Side-chain replacements in an antibody Fv directed at a single-stranded DNA-binding protein

The target is a single-stranded DNA-binding protein from Moraxella, or possibly one domain of it.

Target sequence, whose residues carry no prefix: MKMLVESINRVKRSGKSKNGNDYTIDVTEVVVKVPYDNADGFGSKFITYPYGKSDNFEKLQTLRGKLPIELDIELGSELNQYSQPVTVVNDIKLPTVKTA

Starting Fv, with heavy (H:) and light (L:) chains each numbered sequentially: VH: EVQLQESGPSLVKPSQTLSLTCSVTGDSVTSHAWSWIRKFPGNKLEYMGYIFFSGSTNYHPSLKSRISITRDTSKNQHYLQLSSVTTEDTATYYCANTDYGYWGEGTLVTVSA VL: DIVLTQSPATLSVTPGDSVSLSCRASQSVIILVHWYQQKSHESPRLLIKYASTLHSGIPSRFSGSGSGTDFTLSINSVETEDFGMYFCQQFSLLPLTFGGGTKLEIK

The two are predicted to dock like this:
């Protein structure tokens, strides 16, 4: 998928819910911007896709100072804890400006 | 200018493997995701699957046991194989990159005894 | 799977008429919908990206609107070259799916 990447976020945190259950968030977020302009509204919508764990943030550091940029994104499907399918990023084709 | 062209047999017998080739010119087979889409009699379209720039694949779940999409970077081609075909696999087969609006001409494949 | 229901199945019009084609998703696809045209003996042609963005080279008489589950392709003043099949396609959730199509034909 060819998508306009707006931002990359690293999120890693843990704690307890009010019910005392442990939770962990460990994700790299890829935020995509899509244009939206019609009779009922206009501007942009933003869609956040998980891209593996927070360690994947380091793979995307070469994008600093280059966003927003249009990139080819490999989308995938995973199940959440409720057995519902969700769309994720499996891979991103990074710009190849420095290597042969 | 990017051009896609499908090639392969137009007639396949039931239970055999359907094999098609997509030849890409004007761009590299490793630059984008390349997909296979088929159009059934009655004008229904099905997104069969794709091969990503990384070489990873994603398949329609209903086809996952029978489908294989591969590529040969030296020939700048990607391939569809669909095993154990039945008459319900009769369709026009397209190779495409739909995000860029690139489509091959399509090839009709008939599955008949 | 996300089901896209297109209506009407067939639309008969005279050149110069303005028309709207409907695509309804079984669950929200946000604005992650493309529209395609396919004329007889031709490959599909991308018309609209992301529900409302006109693809390069497509005439301005084509437009798209909608978000969530309800999408519309509009053709302002139909021309003779516009007759053929029209499909919506979603890419919000895998597997990617197409609508059943609307046939636009001459009255």
């Amino acid at each position: 998928m060819k998508m306009l990447v707006e931002s990359i976020n690293r999120v890693k945190r843990s704690g307890k819910s009010k019910n005392g259950n442990d939770y962990t968030i460990d994700v790299t977020e890829v935020v995509v911007k899509v244009p939206y302009d019609n009779a009922d509204g206009f501007g942009s919508k933003f869609i956040t896709y998980p891209y593996g764990k927070s360690d994947n943030f380091e793979k995307l550091q070469t994008l600093r100072g280059k966003l927003p940029i249009e990139l080819d994104i490999e989308l995938g499907s995973e199940l959440n804890q409720y057995s519902q399918p969700v769309t994720v990023v499996n891979d991103i084709k990074l710009p190849t400006v420095k290597t042969a | 200018e990017v051009q896609l062209q499908e090639s392969g047999p137009s007639l396949v017998k039931p239970s055999q493997t359907l094999s098609l080739t997509c030849s890409v010119t004007g761009d590299s087979v490793t630059s984008h995701a390349w997909s296979w889409i088929r159009k059934f009699p009655g004008n229904k379209l099905e997104y069969m699957g794709y091969i990503f720039f990384s070489g990873s694949t994603n398949y329609h779940p209903s086809l996952k046991s029978r489908i294989s999409i591969t590529r040969d970077t030296s020939k700048n081609q990607h391939y569809l194989q669909l095993s154990s075909v039945t008459t319900e696999d009769t369709a026009t087969y397209y190779c495409a990159n739909t995000d860029y609006g690139y489509w091959g001409e399509g090839t009709l494949v008939t599955v008949s005894a | 799977d996300i089901v896209l229901t297109q209506s009407p199945a067939t639309l008969s019009v005279t050149p110069g008429d303005s028309v709207s084609l409907s695509c309804r998703a079984s669950q929200s696809v946000i604005i992650l919908v493309h529209w395609y045209q396919q004329k007889s003996h031709e490959s599909p042609r991308l018309l609209i990206k992301y529900a409302s963005t006109l693809h390069s080279g497509i005439p301005s008489r084509f437009s798209g609107s909608g978000s969530g589950t309800d999408f519309t392709l509009s053709i302002n003043s139909v021309e003779t070259e516009d007759f053929g099949m029209y499909f919506c396609q979603q890419f919000s959730l895998l597997p990617l799916t197409f609508g059943g199509g609307t046939k636009l034909e001459i009255k």

All structures and binding outcomes here are computed predictions, with no measurement behind them.

In the first trial, H:S31Q with H:D99N seems to diminish predicted affinity greatly. In the starting design, H:S31 in CDR-H1 only grazes D72 and K93, whereas H:D99 in CDR-H3 packs against M1 and hydrogen-bonds to the backbone of K2. The variant has no reliable modelled pose. Exchanging the carboxylate for a neutral amide may weaken that hold, although the longer glutamine could also contribute.

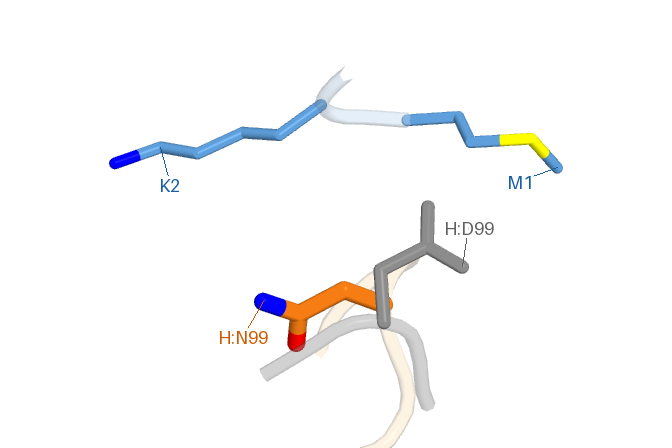
H:D99N beside target M1 and K2, with the old side chain in gray, the new one in orange and target residues in blue. Each close-up shows one of several predicted models, with close polar atoms joined by dashes; some don't hold up in repeat predictions, and the text doesn't count them.

In this binder, H:S31R with H:D99S sharply reduces predicted binding. Again the Fv cannot be placed with confidence. Serine has neither the charge nor the reach of aspartate, and arginine adds bulk and positive charge near K93. Either could be responsible, and the starting design remains the running best.

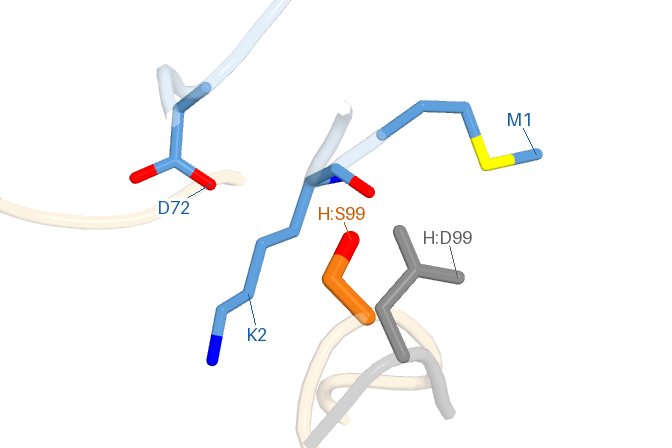
H:D99S laid onto the earlier design's pose, with target M1, K2 and D72.

H:F52R and L:L93M, when placed in the running best, shift predicted binding very unfavorably. H:F52 in CDR-H2 lies against E74, and L:L93 in CDR-L3 against P85. Arginine might seem a natural partner for glutamate, but no dependable pose emerges to show such a pairing. The flat ring or the branched leucine may provide a fit that a more flexible chain cannot.

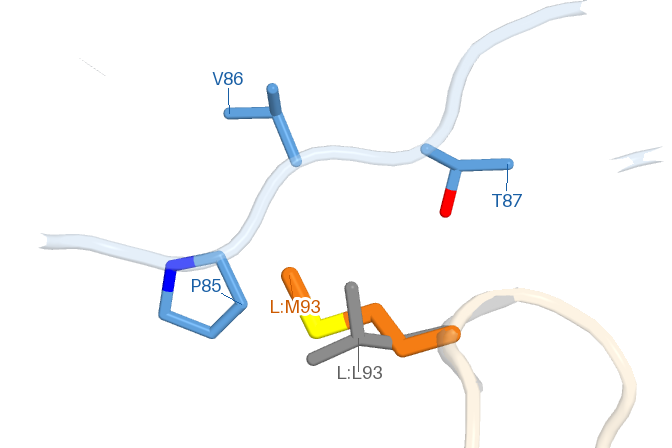
L:L93M laid onto the earlier design's pose, with target P85, V86 and T87.

Engineered into the running best, H:S54T and L:L96Y are predicted to loosen binding. H:S54 in CDR-H2 hydrogen-bonds to E74, while L:L96 in CDR-L3 only brushes M1. Both replacements add volume, the tyrosine considerably, so crowding is plausible, but the variant's pose is too uncertain to confirm it.

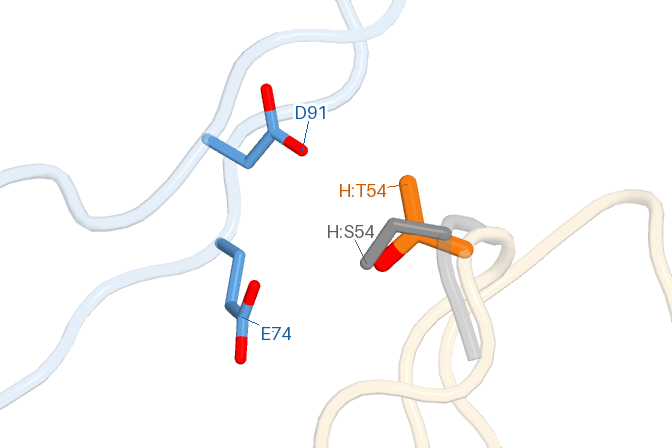
H:S54T with target E74 and D91.

H:F53V with H:S56N seems to diminish modelled affinity. In CDR-H2, the H:F53 ring spans D72, D91, I92 and K93, of which valine retains D72 and K93. Asparagine turns a glancing contact with E74 into packing and a hydrogen bond. Elsewhere, H:S31 gains a backbone hydrogen bond with K2 and L:L94 reaches L75, while H:H32 loses its hydrogen bond to D72. The new contacts apparently do not offset the losses.

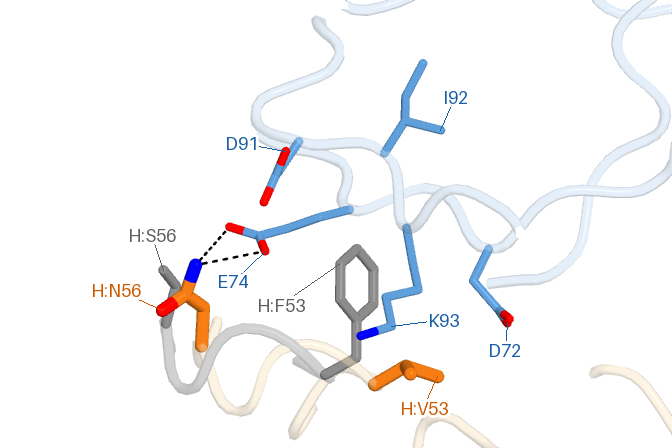
H:F53V and H:S56N with target D72, E74, D91, I92 and K93.

In this binder, H:F53L boosts predicted binding and is carried forward. Like valine, leucine packs on D72 and K93 and gives up D91 and I92. Its neighbors gain, however: H:Y50 packs on E74 and hydrogen-bonds to the L75 backbone, and H:F52 reaches D72. The hydrogen bonds from H:H32 to D72 and from H:S54 to E74 disappear. Leucine may let CDR-H2 settle better against this target strand while retaining more reach than valine, though the valine trial also carried a second replacement.

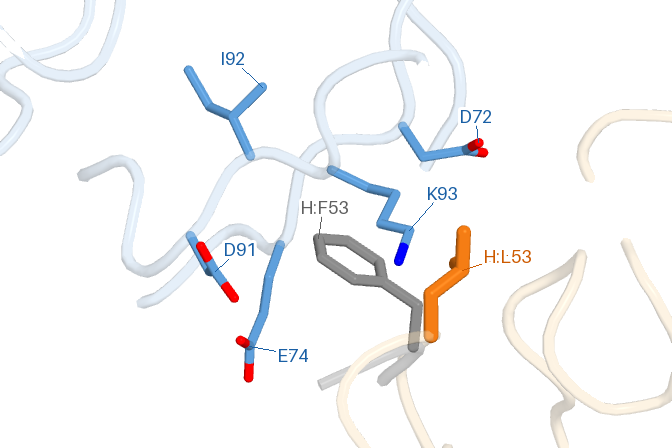
H:F53L with target D72, E74, D91, I92 and K93.

L:F91M and L:S92N, when placed in the running best, leave predicted binding about where it was and are not retained. In CDR-L3, methionine packs on M1 as phenylalanine does, suggesting that a nonpolar chain suffices. The hydrogen bond to T87 survives, as is reasonable for a bond made through the backbone.

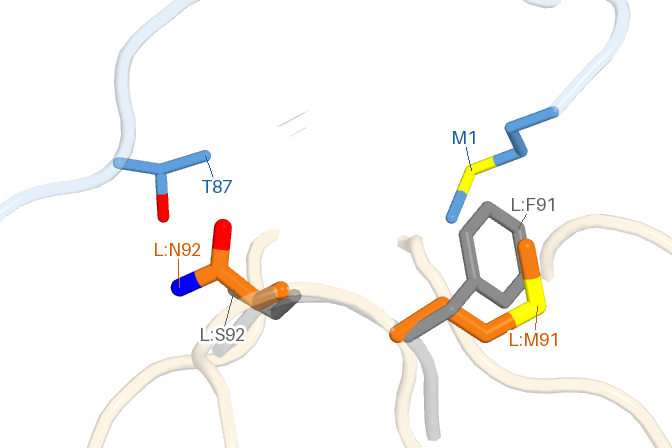
L:F91M and L:S92N with target M1 and T87.

Engineered into the running best, H:L53F and H:D99N greatly loosen predicted binding. H:L53 packs on D72 and K93, and H:D99 now packs on both M1 and K2 while bonding to the K2 backbone. The variant yields no trustworthy pose. Because the starting design docks with phenylalanine at H:53, suspicion falls mainly on the loss of aspartate, even though that removes a like charge close to D72.

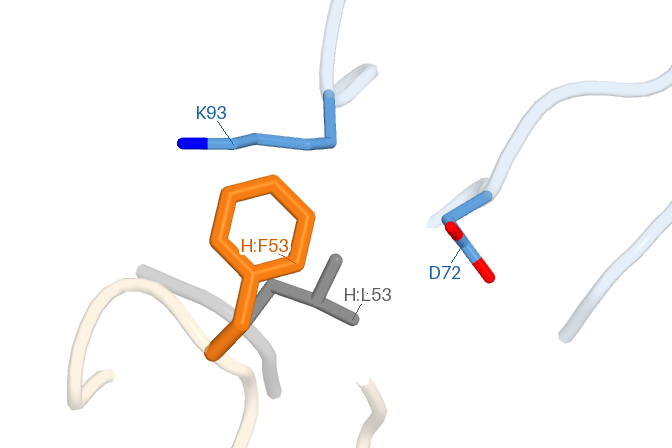
H:L53F laid onto the earlier design's pose, with target D72 and K93.

L:L32I with L:L94G seems to diminish computed affinity severely. L:L32 in CDR-L1 rests on I47, and L:L94 in CDR-L3 covers G76. Isoleucine moves the branch point toward the backbone, while glycine removes the side chain and makes the loop more flexible. Either might undo the nonpolar packing, and no well-defined pose is available to distinguish them.

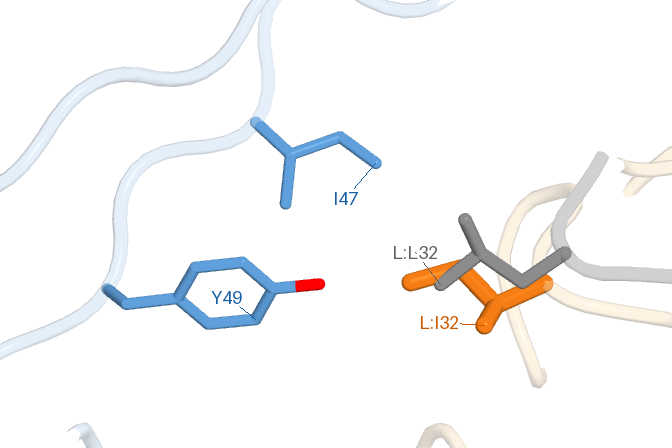
L:L32I with target I47 and Y49.

In this binder, H:D99I strongly reduces predicted binding, and the pose becomes uncertain. Here the aspartate is replaced alone. Isoleucine offers nonpolar surface to M1, but its side chain cannot hydrogen-bond to the K2 backbone. Taken with the asparagine and serine variants, this suggests that the site needs the carboxylate itself, whose charge makes it a strong acceptor.

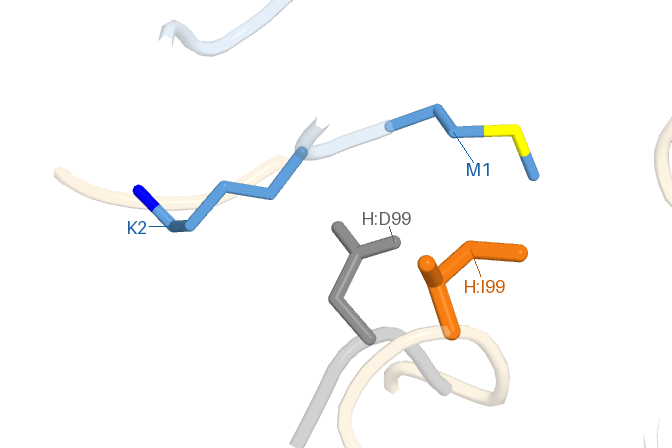
H:D99I laid onto the earlier design's pose, with target M1 and K2.

H:V29I and L:I31V, when placed in the running best, shift predicted binding favorably, and both are kept. H:29 in CDR-H1 has no persistent target contact with either side chain. In CDR-L1, L:I31 packs on V34, Y36 and K45, and the shorter valine retains V34 and Y36. These contacts do not explain the gain, which cannot be assigned to either replacement.

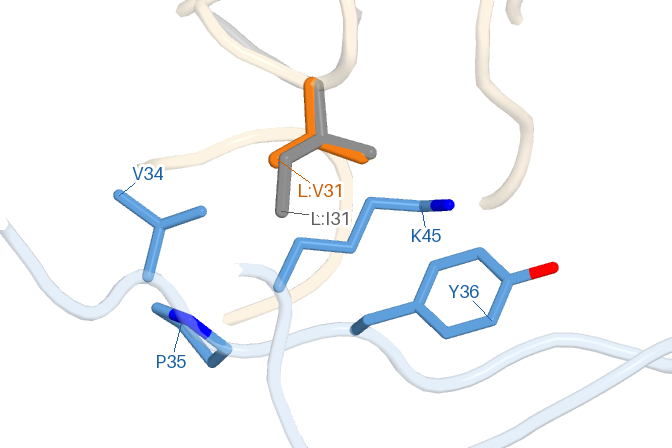
L:I31V with target V34, P35, Y36 and K45.

Engineered into the running best, L:I30V is predicted to preserve binding and is not adopted. Isoleucine at this CDR-L1 position packs on I47, whereas valine packs on K45. The hydrocarbon stem of lysine can serve as a nonpolar partner, so the exchange may be roughly even.

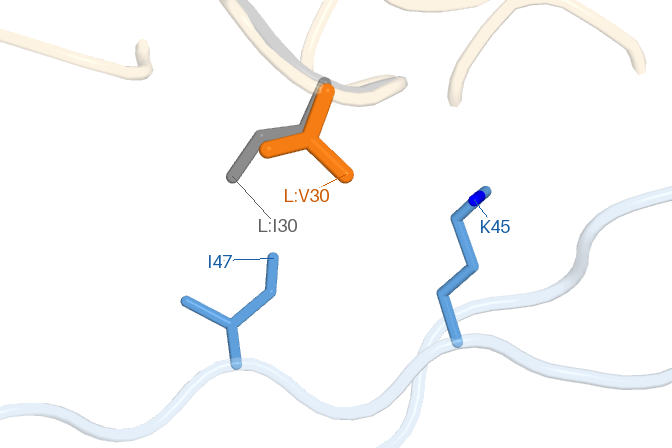
L:I30V with target K45 and I47.

H:H32W with H:L53K seems to diminish predicted affinity markedly. H:H32 in CDR-H1 makes only light contact with K2, and H:L53 packs on D72 and K93. Tryptophan may be too large for the space, and lysine, although complementary to D72, would bring positive charge near K93. With no credible pose for the variant, both explanations remain conjecture.

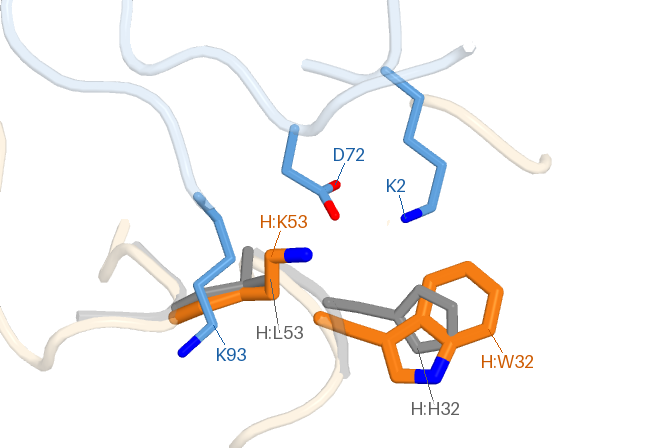
H:L53K and H:H32W laid onto the earlier design's pose, with target K2, D72 and K93.

In this binder, H:F52Y with L:S92A reduces predicted binding. By now H:F52 packs across D72, I73, E74 and D91. Tyrosine keeps only E74 of these and adds a hydrogen bond to the L75 backbone, while alanine preserves the backbone bond to T87. The contacts point toward the tyrosine, whose hydroxyl may draw the ring out of a broad seat, but the replacements are not tested separately.

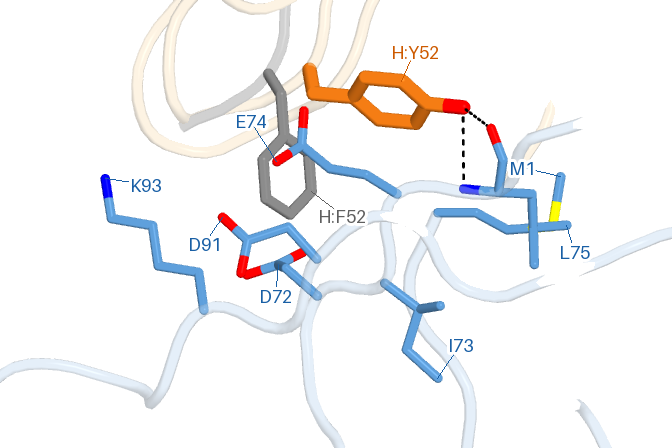
H:F52Y with target M1, D72, I73, E74, L75, D91 and K93.

H:Y50N and L:L94V, when placed in the running best, leave modelled binding essentially unchanged and are not kept. In CDR-H2, asparagine trades the tyrosine's packing on E74 and bond to the L75 backbone for a hydrogen bond to E74. Valine keeps G76 and adds L75. Nearby, H:N58 bonds to the L75 backbone, H:S54 bonds to D91 and H:F52 reaches I92, while H:S56 loses its bond to E74. This surface apparently accepts alternative hydrogen-bond networks.

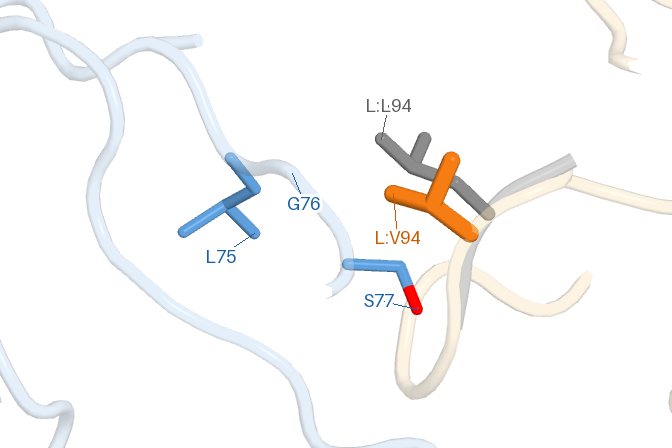
L:L94V with target L75, G76 and S77.

Engineered into the running best, H:Y100D and L:T53V tighten predicted binding, and both are carried forward. In CDR-H3, the tyrosine packs on K2, whereas aspartate forms a salt bridge with it. In CDR-L2, threonine scarcely meets P35, whereas valine, similar in shape but wholly nonpolar, packs against it. Each new side chain suits its partner, though their separate contributions are unknown.

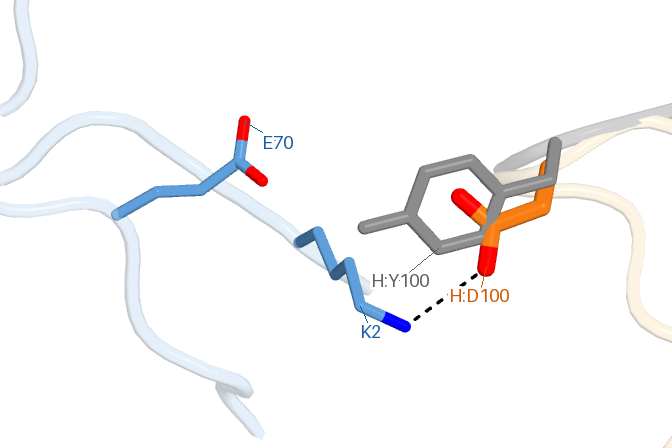
H:Y100D with target K2 and E70.

H:L53Q seems to leave predicted affinity intact, and leucine stays. Glutamine retains the packing on D72 and K93 and adds a hydrogen bond to D72, while L:F91 gains contact with M3. The cost of stripping water from the amide may cancel the benefit of its new bond.

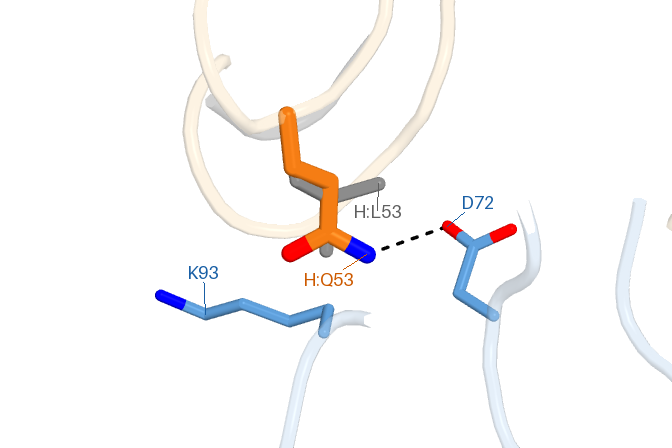
H:L53Q with target D72 and K93.

In this binder, which now carries H:D100, H:D99I again reduces predicted binding drastically. The aspartate still packs on M1 and K2 and bonds to the K2 backbone, and without it no convincing pose is found. The neighboring carboxylate evidently cannot substitute, which suggests that placement matters as well as charge.

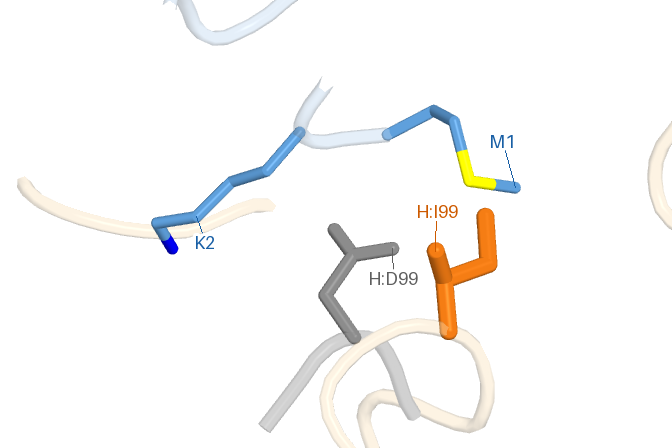
H:D99I laid onto the earlier design's pose, with target M1 and K2.

The best design overall combines H:V29I, H:F53L, H:Y100D, L:I31V and L:T53V. It has a confidently modelled interface and is predicted to bind far better than the starting Fv.

Its sequence: VH: EVQLQESGPSLVKPSQTLSLTCSVTGDSITSHAWSWIRKFPGNKLEYMGYIFLSGSTNYHPSLKSRISITRDTSKNQHYLQLSSVTTEDTATYYCANTDDGYWGEGTLVTVSA VL: DIVLTQSPATLSVTPGDSVSLSCRASQSVIVLVHWYQQKSHESPRLLIKYASVLHSGIPSRFSGSGSGTDFTLSINSVETEDFGMYFCQQFSLLPLTFGGGTKLEIK

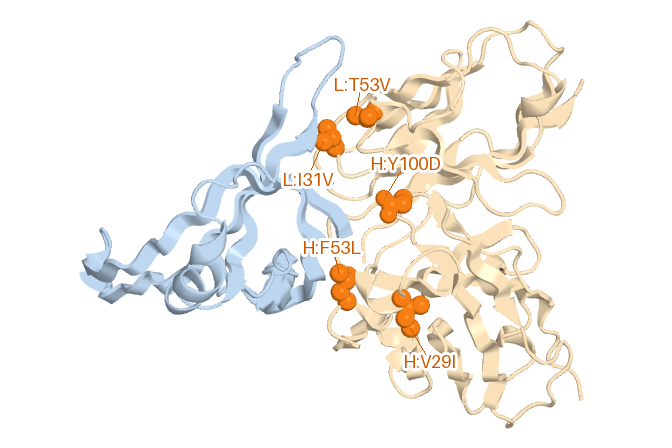
The whole final complex, with the target in pale blue, the binder in pale orange and side chains that differ from the start as orange spheres.

The predictions favor, above all, a polar grip on the target's first strand. Aspartate at H:99 packs on M1 and K2 and bonds to the K2 backbone, despite the nearby charge of D72. Aspartate at H:100 supplies a salt bridge to K2, and H:H32 and L:Y50 also hydrogen-bond to that residue. Every variant lacking H:D99 fares far worse in the models.

Along the acidic strand from D72 to E74, the predictions favor phenylalanine at H:52 and a medium-sized, uncharged residue at H:53, either leucine or glutamine, against D72 and K93. H:Y50 and H:S56 provide hydrogen bonds to the L75 backbone and E74, though other arrangements appear equivalent.

From the light chain, the models favor mostly nonpolar packing: L:I30 and L:L32 on I47, L:V31 on V34, L:V53 on P35, phenylalanine or methionine at L:91 on M1, L:L93 on P85 and V86, and leucine or valine at L:94 over G76. L:92 binds T87 through its backbone and appears tolerant of side-chain change.

The clearest thing to avoid is replacing H:D99. Paired replacements also caution, less directly, against basic residues at H:52 or H:53, tyrosine at H:52, much greater bulk at H:32 or L:96, and glycine at L:94. An added hydrogen bond does not by itself improve predicted binding, particularly where it displaces broad packing.